Design review of a minibinder against an Enterobacterales acyltransferase

The target was an acyltransferase from Enterobacterales, possibly a single domain of the enzyme. Its sequence: MFIAKSVRVDIADSSKIILNDCYIGPETDLISYSGISIGKGSMVSWRVQFLDEDFHLVSYNDKKPKDGKITIGENCLIGNNVAINKGCIIADGCVVASHSVVNGVFLEKNCLIAGVPARVIKRNISWQH

The site lay mainly along the target's N-terminal beta strands and their connecting loops. The starting binder had 75 residues: RRRYTFRVDDAEGLRLGDPLVILALPASATEEEIRAMADAVRRLARAAADRGRPVLVGVRSPDPDALERFLRRLR

This is the structural model for those sequences.
């Protein structure tokens, strides 16, 4: 497992961060109030932000309670300058394109996920370390 | 707001052989908070033993006295 230079960890006393034999690229921020887990073989590029808390309450009629924990599966590739937000789950073998904003739950393995906001754009993909 | 920030300052980065769990112990942690942290670490150690694989646990705190009290509870 490797954690590159200038990686920042902000962690609250009720949270834990679990890094399983993964690569964390330079200048990536792990900001955790609910929890962050990154699976084995996953590769997080540079200037990625994990943020599992909103800090400010936004209210609307159909808003539902949401577990804030972020879970990245095994053998994922997270492109540079991606934002991974509160409650995101990304299944094994997925690739998140650089500069995407990920707000949701992606349970299908081996997908290409991209956009602002991110969505599945290809299925049955692979990537090389 | 009980947060801890640290940054990897090593220009070559950090290379670790095992999974890492990062936990935070607040400044002026109470005995109950220290006990709860020690219990959490013991659960992680038991889970690691059940899997037959080590885990690295990094407990962070701005309060060295709280860390020392925590370490005593692990013994």
């Amino acid at each position: 497992m490797f954690i590159a230079k200038s990686v920042r960890v902000d962690i609250a006393d009720s949270s834990k961060i679990i890094l399983n034999d993964c690569y964390i690229g330079p200048e990536t921020d792990l900001i955790s109030y609910s929890g962050i887990s990154i699976g084995k073989g996953s590769m997080v590029s540079w200037r990625v932000q994990f943020l599992d808390e909103d800090f400010h309450l936004v209210s609307y009629n159909d808003k539902k309670p949401k577990d804030g924990k972020i879970t990245i599966g095994e053998n994922c590739l997270i492109g540079n300058n991606v934002a991974i937000n509160k409650g995101c789950i990304i299944a094994d073998g997925c690739v998140v394109a650089s500069h995407s904003v990920v707000n949701g739950v992606f349970l299908e393995k081996n997908c290409l996920i991209a956009g602002v906001p991110a969505r599945v754009i290809k299925r049955n993909i692979s990537w090389q370390h | 707001r009980r947060r801890y920030t640290f940054r990897v300052d090593d220009a070559e980065g950090l290379r670790l052989g095992d999974p890492l769990v990062i936990l935070a112990l607040p400044a002026s942690a109470t005995e109950e908070e220290i006990r709860a942290m020690a219990d959490a670490v013991r659960r992680l150690a038991r889970a690691a033993a059940d899997r037959g694989r080590p885990v690295l646990v990094g407990v962070r705190s701005p309060d060295p006295d709280a860390l020392e009290r925590f370490l005593r509870r692990l013994r």

Three binder strands paired with the target through backbone hydrogen bonds. The first ran along target Ser6 to Ile11, the second met target Met1 and Ile3, and the third met target Ile17 and Leu19. All structures and outcomes described here were computational predictions, not measurements. Each step was compared with the working design, the best one found up to that point.

Step 1, A40E, ranked higher than the starting design. Binder Ala40, in the first helix, had made no consistent contact with the target, whereas glutamate reached target Lys16 and formed a salt bridge. The longer, acidic side chain probably helped by giving a charge partner to a lysine that already lay against the binder's third strand. The change entered the working design.

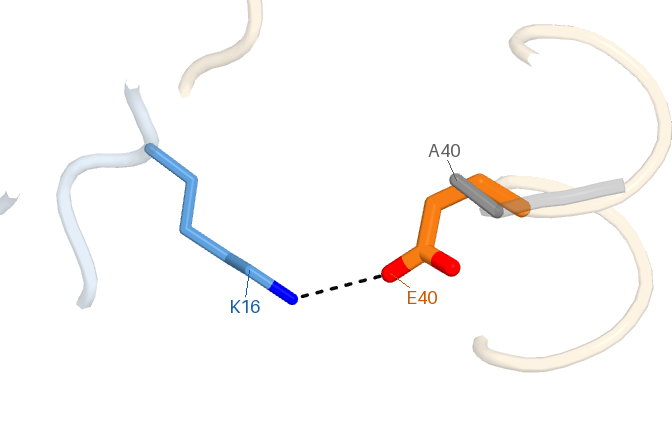
A40E beside target Lys16, with the old side chain in gray, the new one in orange and the target in blue. Throughout, dashed lines are the polar contacts of just the one model drawn; the discussion ignores those that don't recur across predictions.

Step 2, P19M, underperformed in silico and was dropped. Binder Pro19, in the third strand, had only grazed target Met1, Leu19, Asn20 and Asp21. Methionine was similarly peripheral, brushing target Ile18 in place of Asp21. Elsewhere, binder Tyr4 gained packing on target Ile11, and binder Asp18 gained a backbone hydrogen bond to target Asp21, though this brought two acids close together. Binder Arg3 lost its salt bridge to target Asp10, and binder Ile22 its packing on target Ile17. These indirect costs may have outweighed the gains.

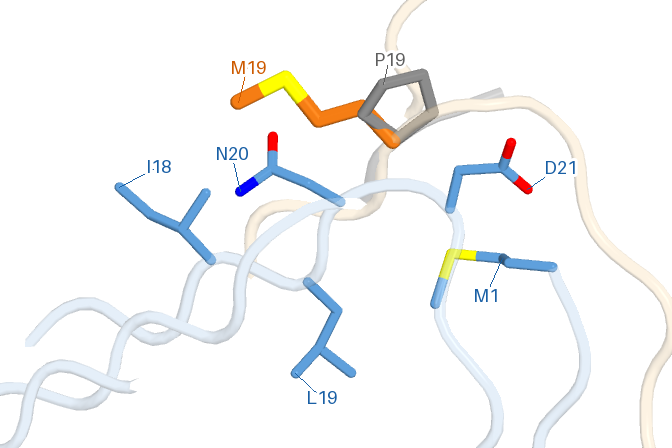
P19M with target Met1, Ile18, Leu19, Asn20 and Asp21.

In step 3, I22K was strongly disfavored by the calculation. Binder Ile22, in the third strand, had rested against target Ile11 and Ile17 while pairing with the Ile17 backbone. With lysine there, the binder could not be placed reliably on the target. A likely reason was the cost of burying a charge among hydrophobic side chains.

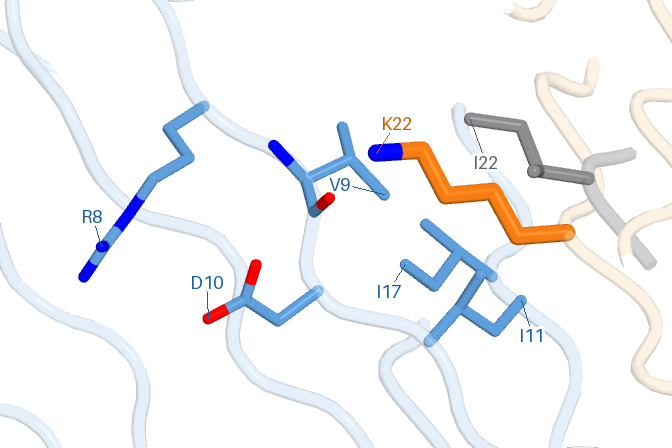
I22K laid onto the earlier design's pose, with target Arg8, Val9, Asp10, Ile11 and Ile17.

Step 4, P19M+V55A, ranked far lower, and the predicted binding arrangement became uncertain. Binder Pro19 had touched the target only lightly, and binder Val55, in the fourth strand, had no regular contact with it. Since P19M alone had done less harm, the extra loss pointed to V55A, at least alongside Met19. Shrinking the valine may have loosened the binder's own fold.

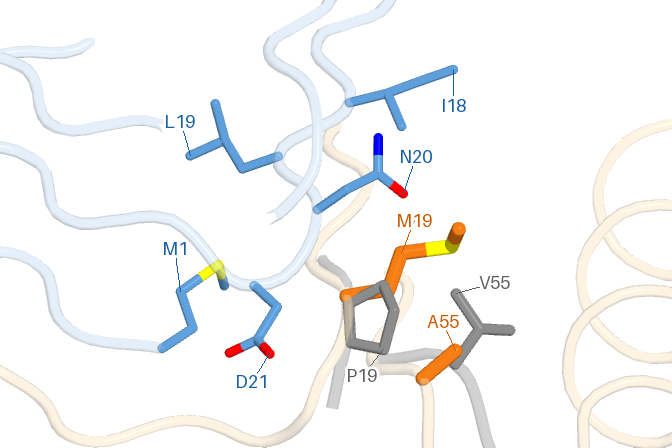
P19M+V55A with target Met1, Ile18, Leu19, Asn20 and Asp21.

With L20Q+R53K in step 5, the design was far inferior by the score. Binder Leu20, in the third strand, had paired with the backbone of target Leu19. Binder Arg53, in a loop, had formed a salt bridge with target Asp21 while lying near the like-charged target Lys40. The variant gave no dependable model of the complex, and this step alone could not apportion the loss between the changes.

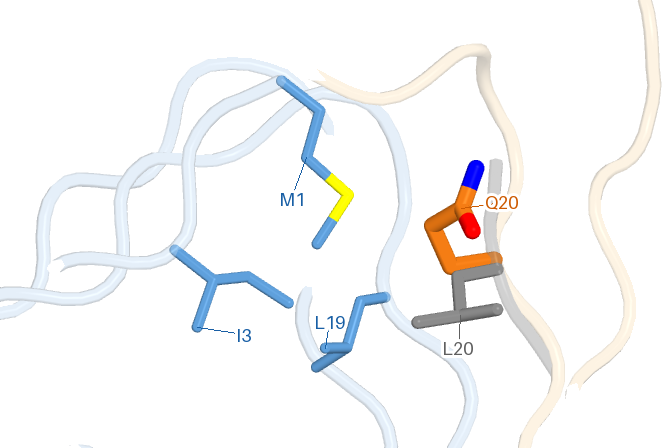
L20Q with target Met1, Ile3 and Leu19.

Step 6, L20A, also ranked far lower, again leaving the binder's placement unresolved. Alanine could in principle keep the backbone bond to target Leu19, so the loss implicated the leucine side chain, which had packed on that residue in the starting design. Together with step 5, this suggested that binder position 20 needed hydrophobic bulk, which neither small alanine nor polar glutamine supplied.

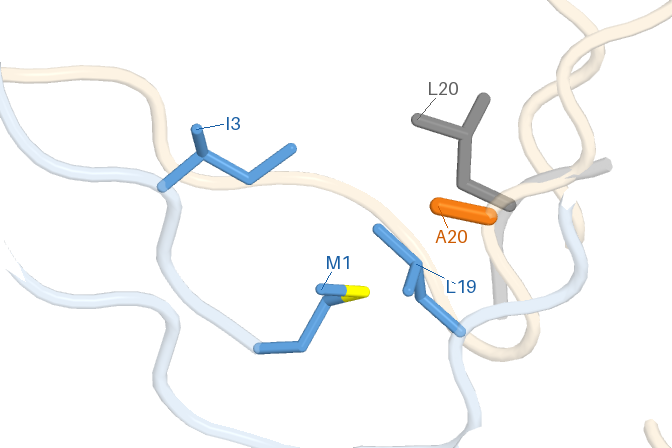
L20A with target Met1, Ile3 and Leu19.

The calculation disfavored R15M in step 7. Binder Arg15, in the second strand, had lain against target Phe2, and methionine did the same. Binder Ile22 gained packing on target Val9, and binder Arg7 no longer held its charge close to target Arg8, but neither shift explained a loss. Arginine's flat, charged end may have suited the aromatic ring or the surrounding solvent better.

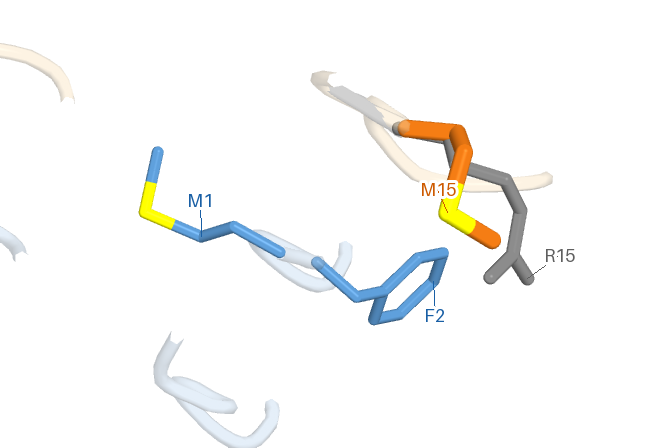
R15M with target Met1 and Phe2.

Step 8, Y4K, ranked lower, leaving A40E as the only change retained so far. At this position in the binder's first strand, lysine kept tyrosine's backbone pairing with target Ile11 and added a salt bridge to target Asp13. Binder Ile22 again picked up target Val9. The new charge pair apparently did not make up for losing an aromatic residue well suited to a beta strand.

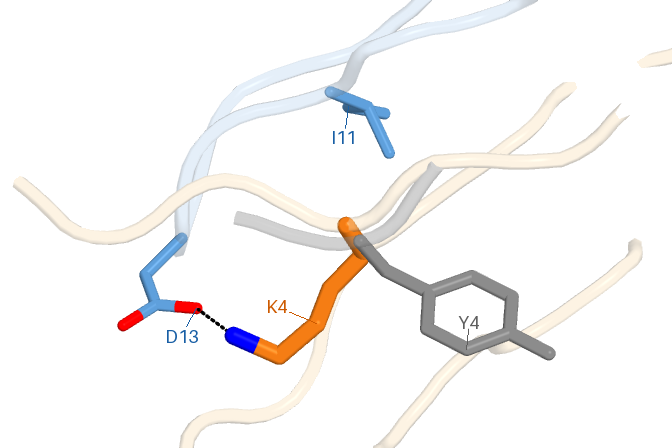
Y4K with target Ile11 and Asp13.

In step 9, P19M+M37E outperformed the working design in silico, and both changes were carried forward. Binder Met37, in the first helix, had lacked a stable target contact, but glutamate formed a salt bridge with target Lys16. Binder Met19 again only skimmed the surface. Binder Arg1 gained a hydrogen bond to the target Asp13 backbone, and binder Tyr4 and Val8 gained packing on target Ile11 and Ala4, respectively. Binder Ile22 and Ala24 lost theirs on target Ile17 and Ile11. Because P19M alone had ranked lower on the same background, the benefit most plausibly came from M37E, another acid presented to target Lys16.

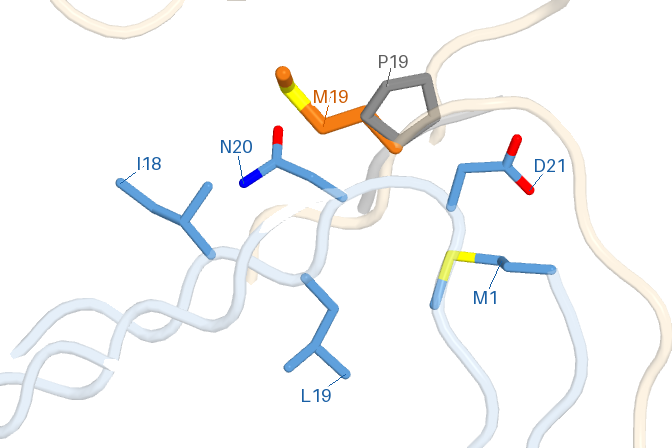
The P19M change of step 9 with target Met1, Ile18, Leu19, Asn20 and Asp21.

Step 10, F6I, left the ranking about level and was not adopted. Binder Phe6, in the first strand, had both paired with and packed against target Val9. Isoleucine kept only the backbone pairing, and binder Val8 lost its packing on target Ala4. The ring seemed dispensable when replaced by another hydrophobic, strand-favoring residue.

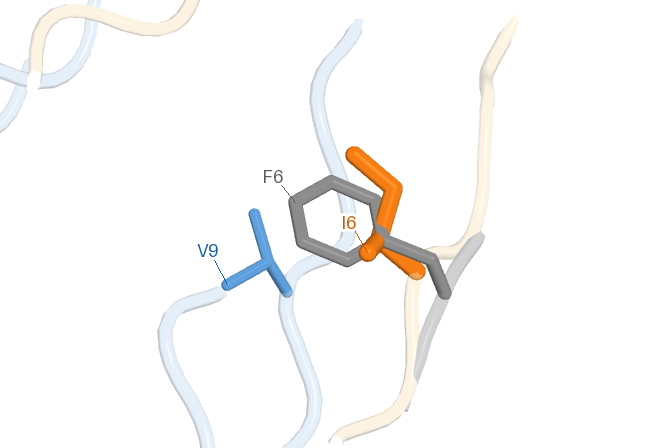
F6I with target Val9.

With R2E+L16P in step 11, the modelled interface deteriorated sharply. Binder Arg2, in the N-terminal loop, had paired with the backbone of target Asp13. Glutamate kept that pairing and added a hydrogen bond from its own backbone, but set a negative charge beside the aspartate. Binder Leu16, in the second strand, had bonded to the target Met1 backbone and packed on target Met1 and Ile3. Proline, which has no amide hydrogen to donate, kept only a faint contact with Met1. Among other shifts, binder Ala24 lost its backbone bond to target Ser15. Broken strand pairing and charge repulsion were both plausible causes, and neither change was tested alone.

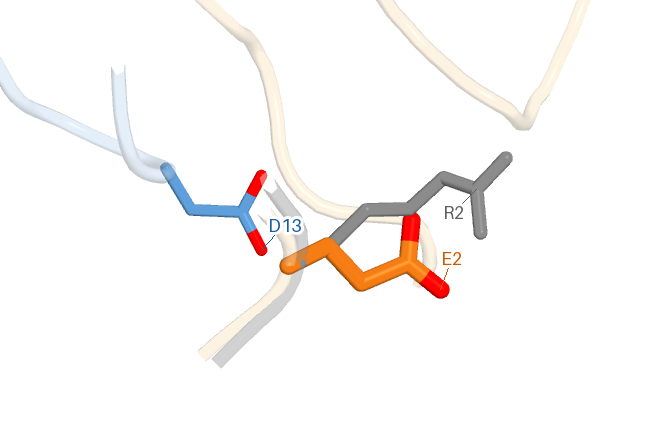
R2E with target Asp13.

Step 12, R2S, was inferior by the score. Serine preserved the backbone pairing with target Asp13 and made further hydrogen bonds to that residue, so the contacts did not account for the drop. Binder Arg2 had formed a salt bridge with this aspartate in the starting design, though not in the working design, and its positive charge may still have helped at longer range.

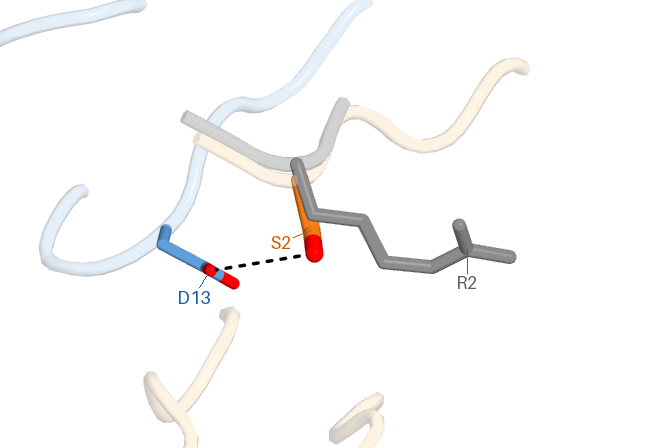
R2S with target Asp13.

In step 13, A49R was favored by the calculation and joined the working design. Neither alanine nor arginine at this position in the binder's first helix made a lasting target contact, and the only shift elsewhere was the loss of the backbone bond between binder Ala24 and target Ser15. The contacts left the gain unexplained.

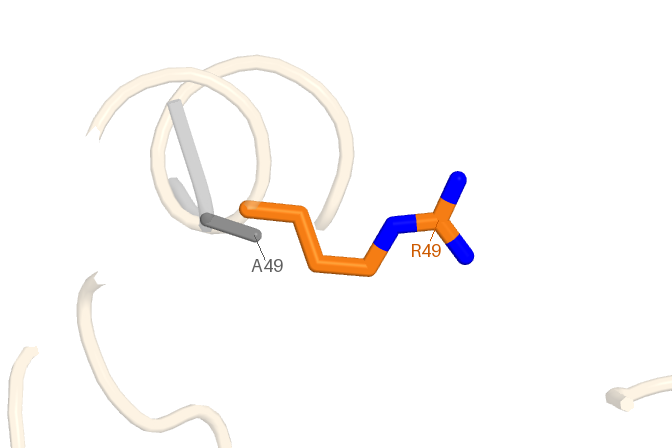
A49R, with no target residue close enough to be drawn.

Step 14, T5S, ranked about the same, and threonine stayed. Both residues, in the binder's first strand, hydrogen-bonded to target Asp10, but only threonine also packed against it. Binder Ala24 regained its backbone bond to target Ser15. With the hydroxyl preserved, threonine's extra methyl group appeared to matter little.

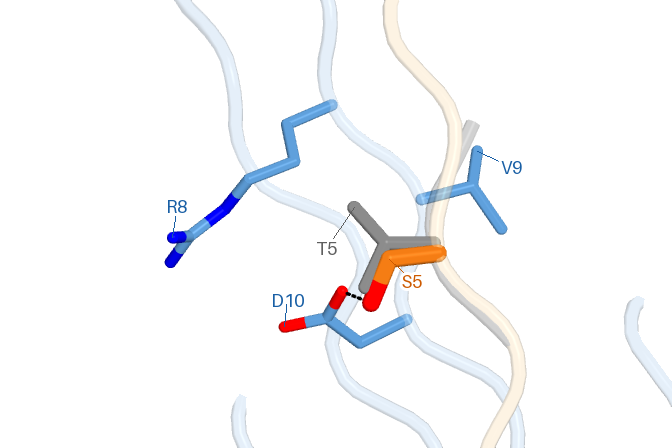
T5S with target Arg8, Val9 and Asp10.

D18E, in step 15, made no appreciable difference in silico and was set aside. Binder Asp18, in the loop between the second and third strands, had paired with the backbone of target Asp21 with their negative charges close together. Glutamate kept the pairing and separated the charges, so that repulsion had probably cost little.

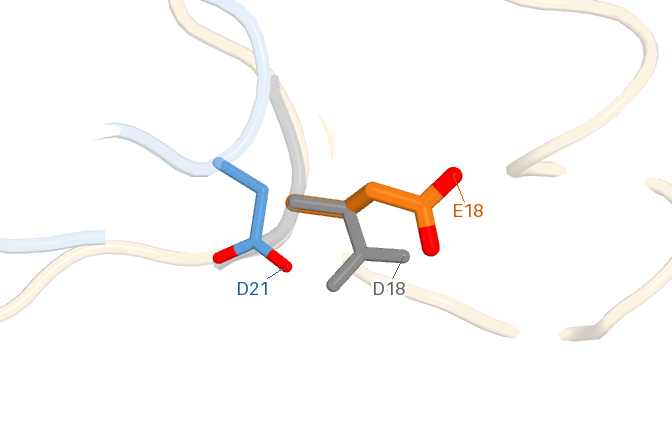
D18E with target Asp21.

Step 16, L23Q, underperformed the working design in silico. Binder Leu23, in the third strand, had lain against target Lys16. Glutamine kept that contact and added hydrogen bonds to the lysine and the target Ser15 backbone. Binder Tyr4 also gained a hydrogen bond to target Asp13, and binder Ala24 gained packing on target Ile11 and Asp13. These additions did not explain a loss, but the new bonds may not have repaid the cost of partly burying a polar amide.

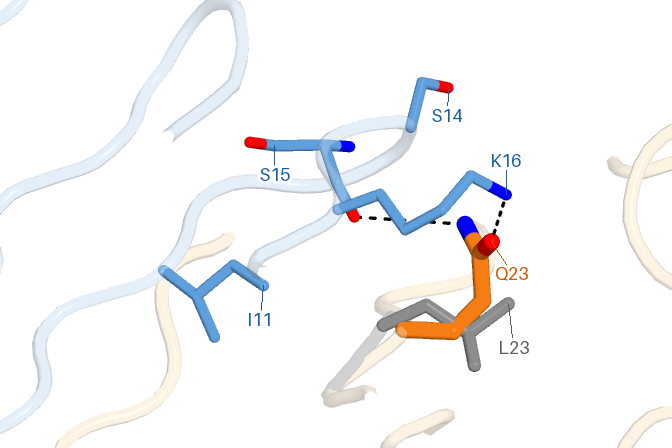
L23Q with target Ile11, Ser14, Ser15 and Lys16.

The best design overall came from step 13, carried P19M+M37E+A40E+A49R, and ranked far higher than the start, with a confidently predicted interface. Its sequence: RRRYTFRVDDAEGLRLGDMLVILALPASATEEEIRAEADEVRRLARAARDRGRPVLVGVRSPDPDALERFLRRLR

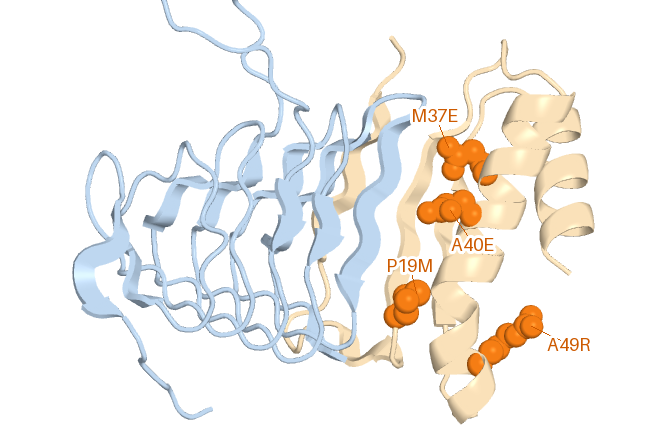
The whole final complex, with the target in pale blue, the binder in pale orange and the side chains that differ from the start as orange spheres.

The predictions favored a binder that paired its strands with the target's backbone and supported that pairing with hydrophobic side chains. In the final model, binder Leu20 packed on target Met1 and Leu19, binder Ile22 on target Val9 and Ile11, and binder Leu16 on target Met1 and Ile3. Every variant that replaced one of these ranked far lower, although Leu16 was changed only as part of a pair. In the binder, Tyr4 was also preferred to lysine, Leu23 to glutamine, Arg2 to serine and Arg15 to methionine, while positions 5, 6 and 18 tolerated similar side chains.

The clearest predicted gains came from glutamates at binder positions 37 and 40, facing target Lys16, though only Glu37 retained that salt bridge in the final model. Binder Arg49 was favored for no evident reason, and Met19 was carried along without showing a benefit of its own. The calculations argued against a lysine at binder position 22 and a small residue at 20 and, less directly, against a polar residue at 20, proline in the second strand and a smaller side chain at 55. They favored adding charge partners from unengaged helix positions over trading the strands' hydrophobic or aromatic residues for extra polar contacts.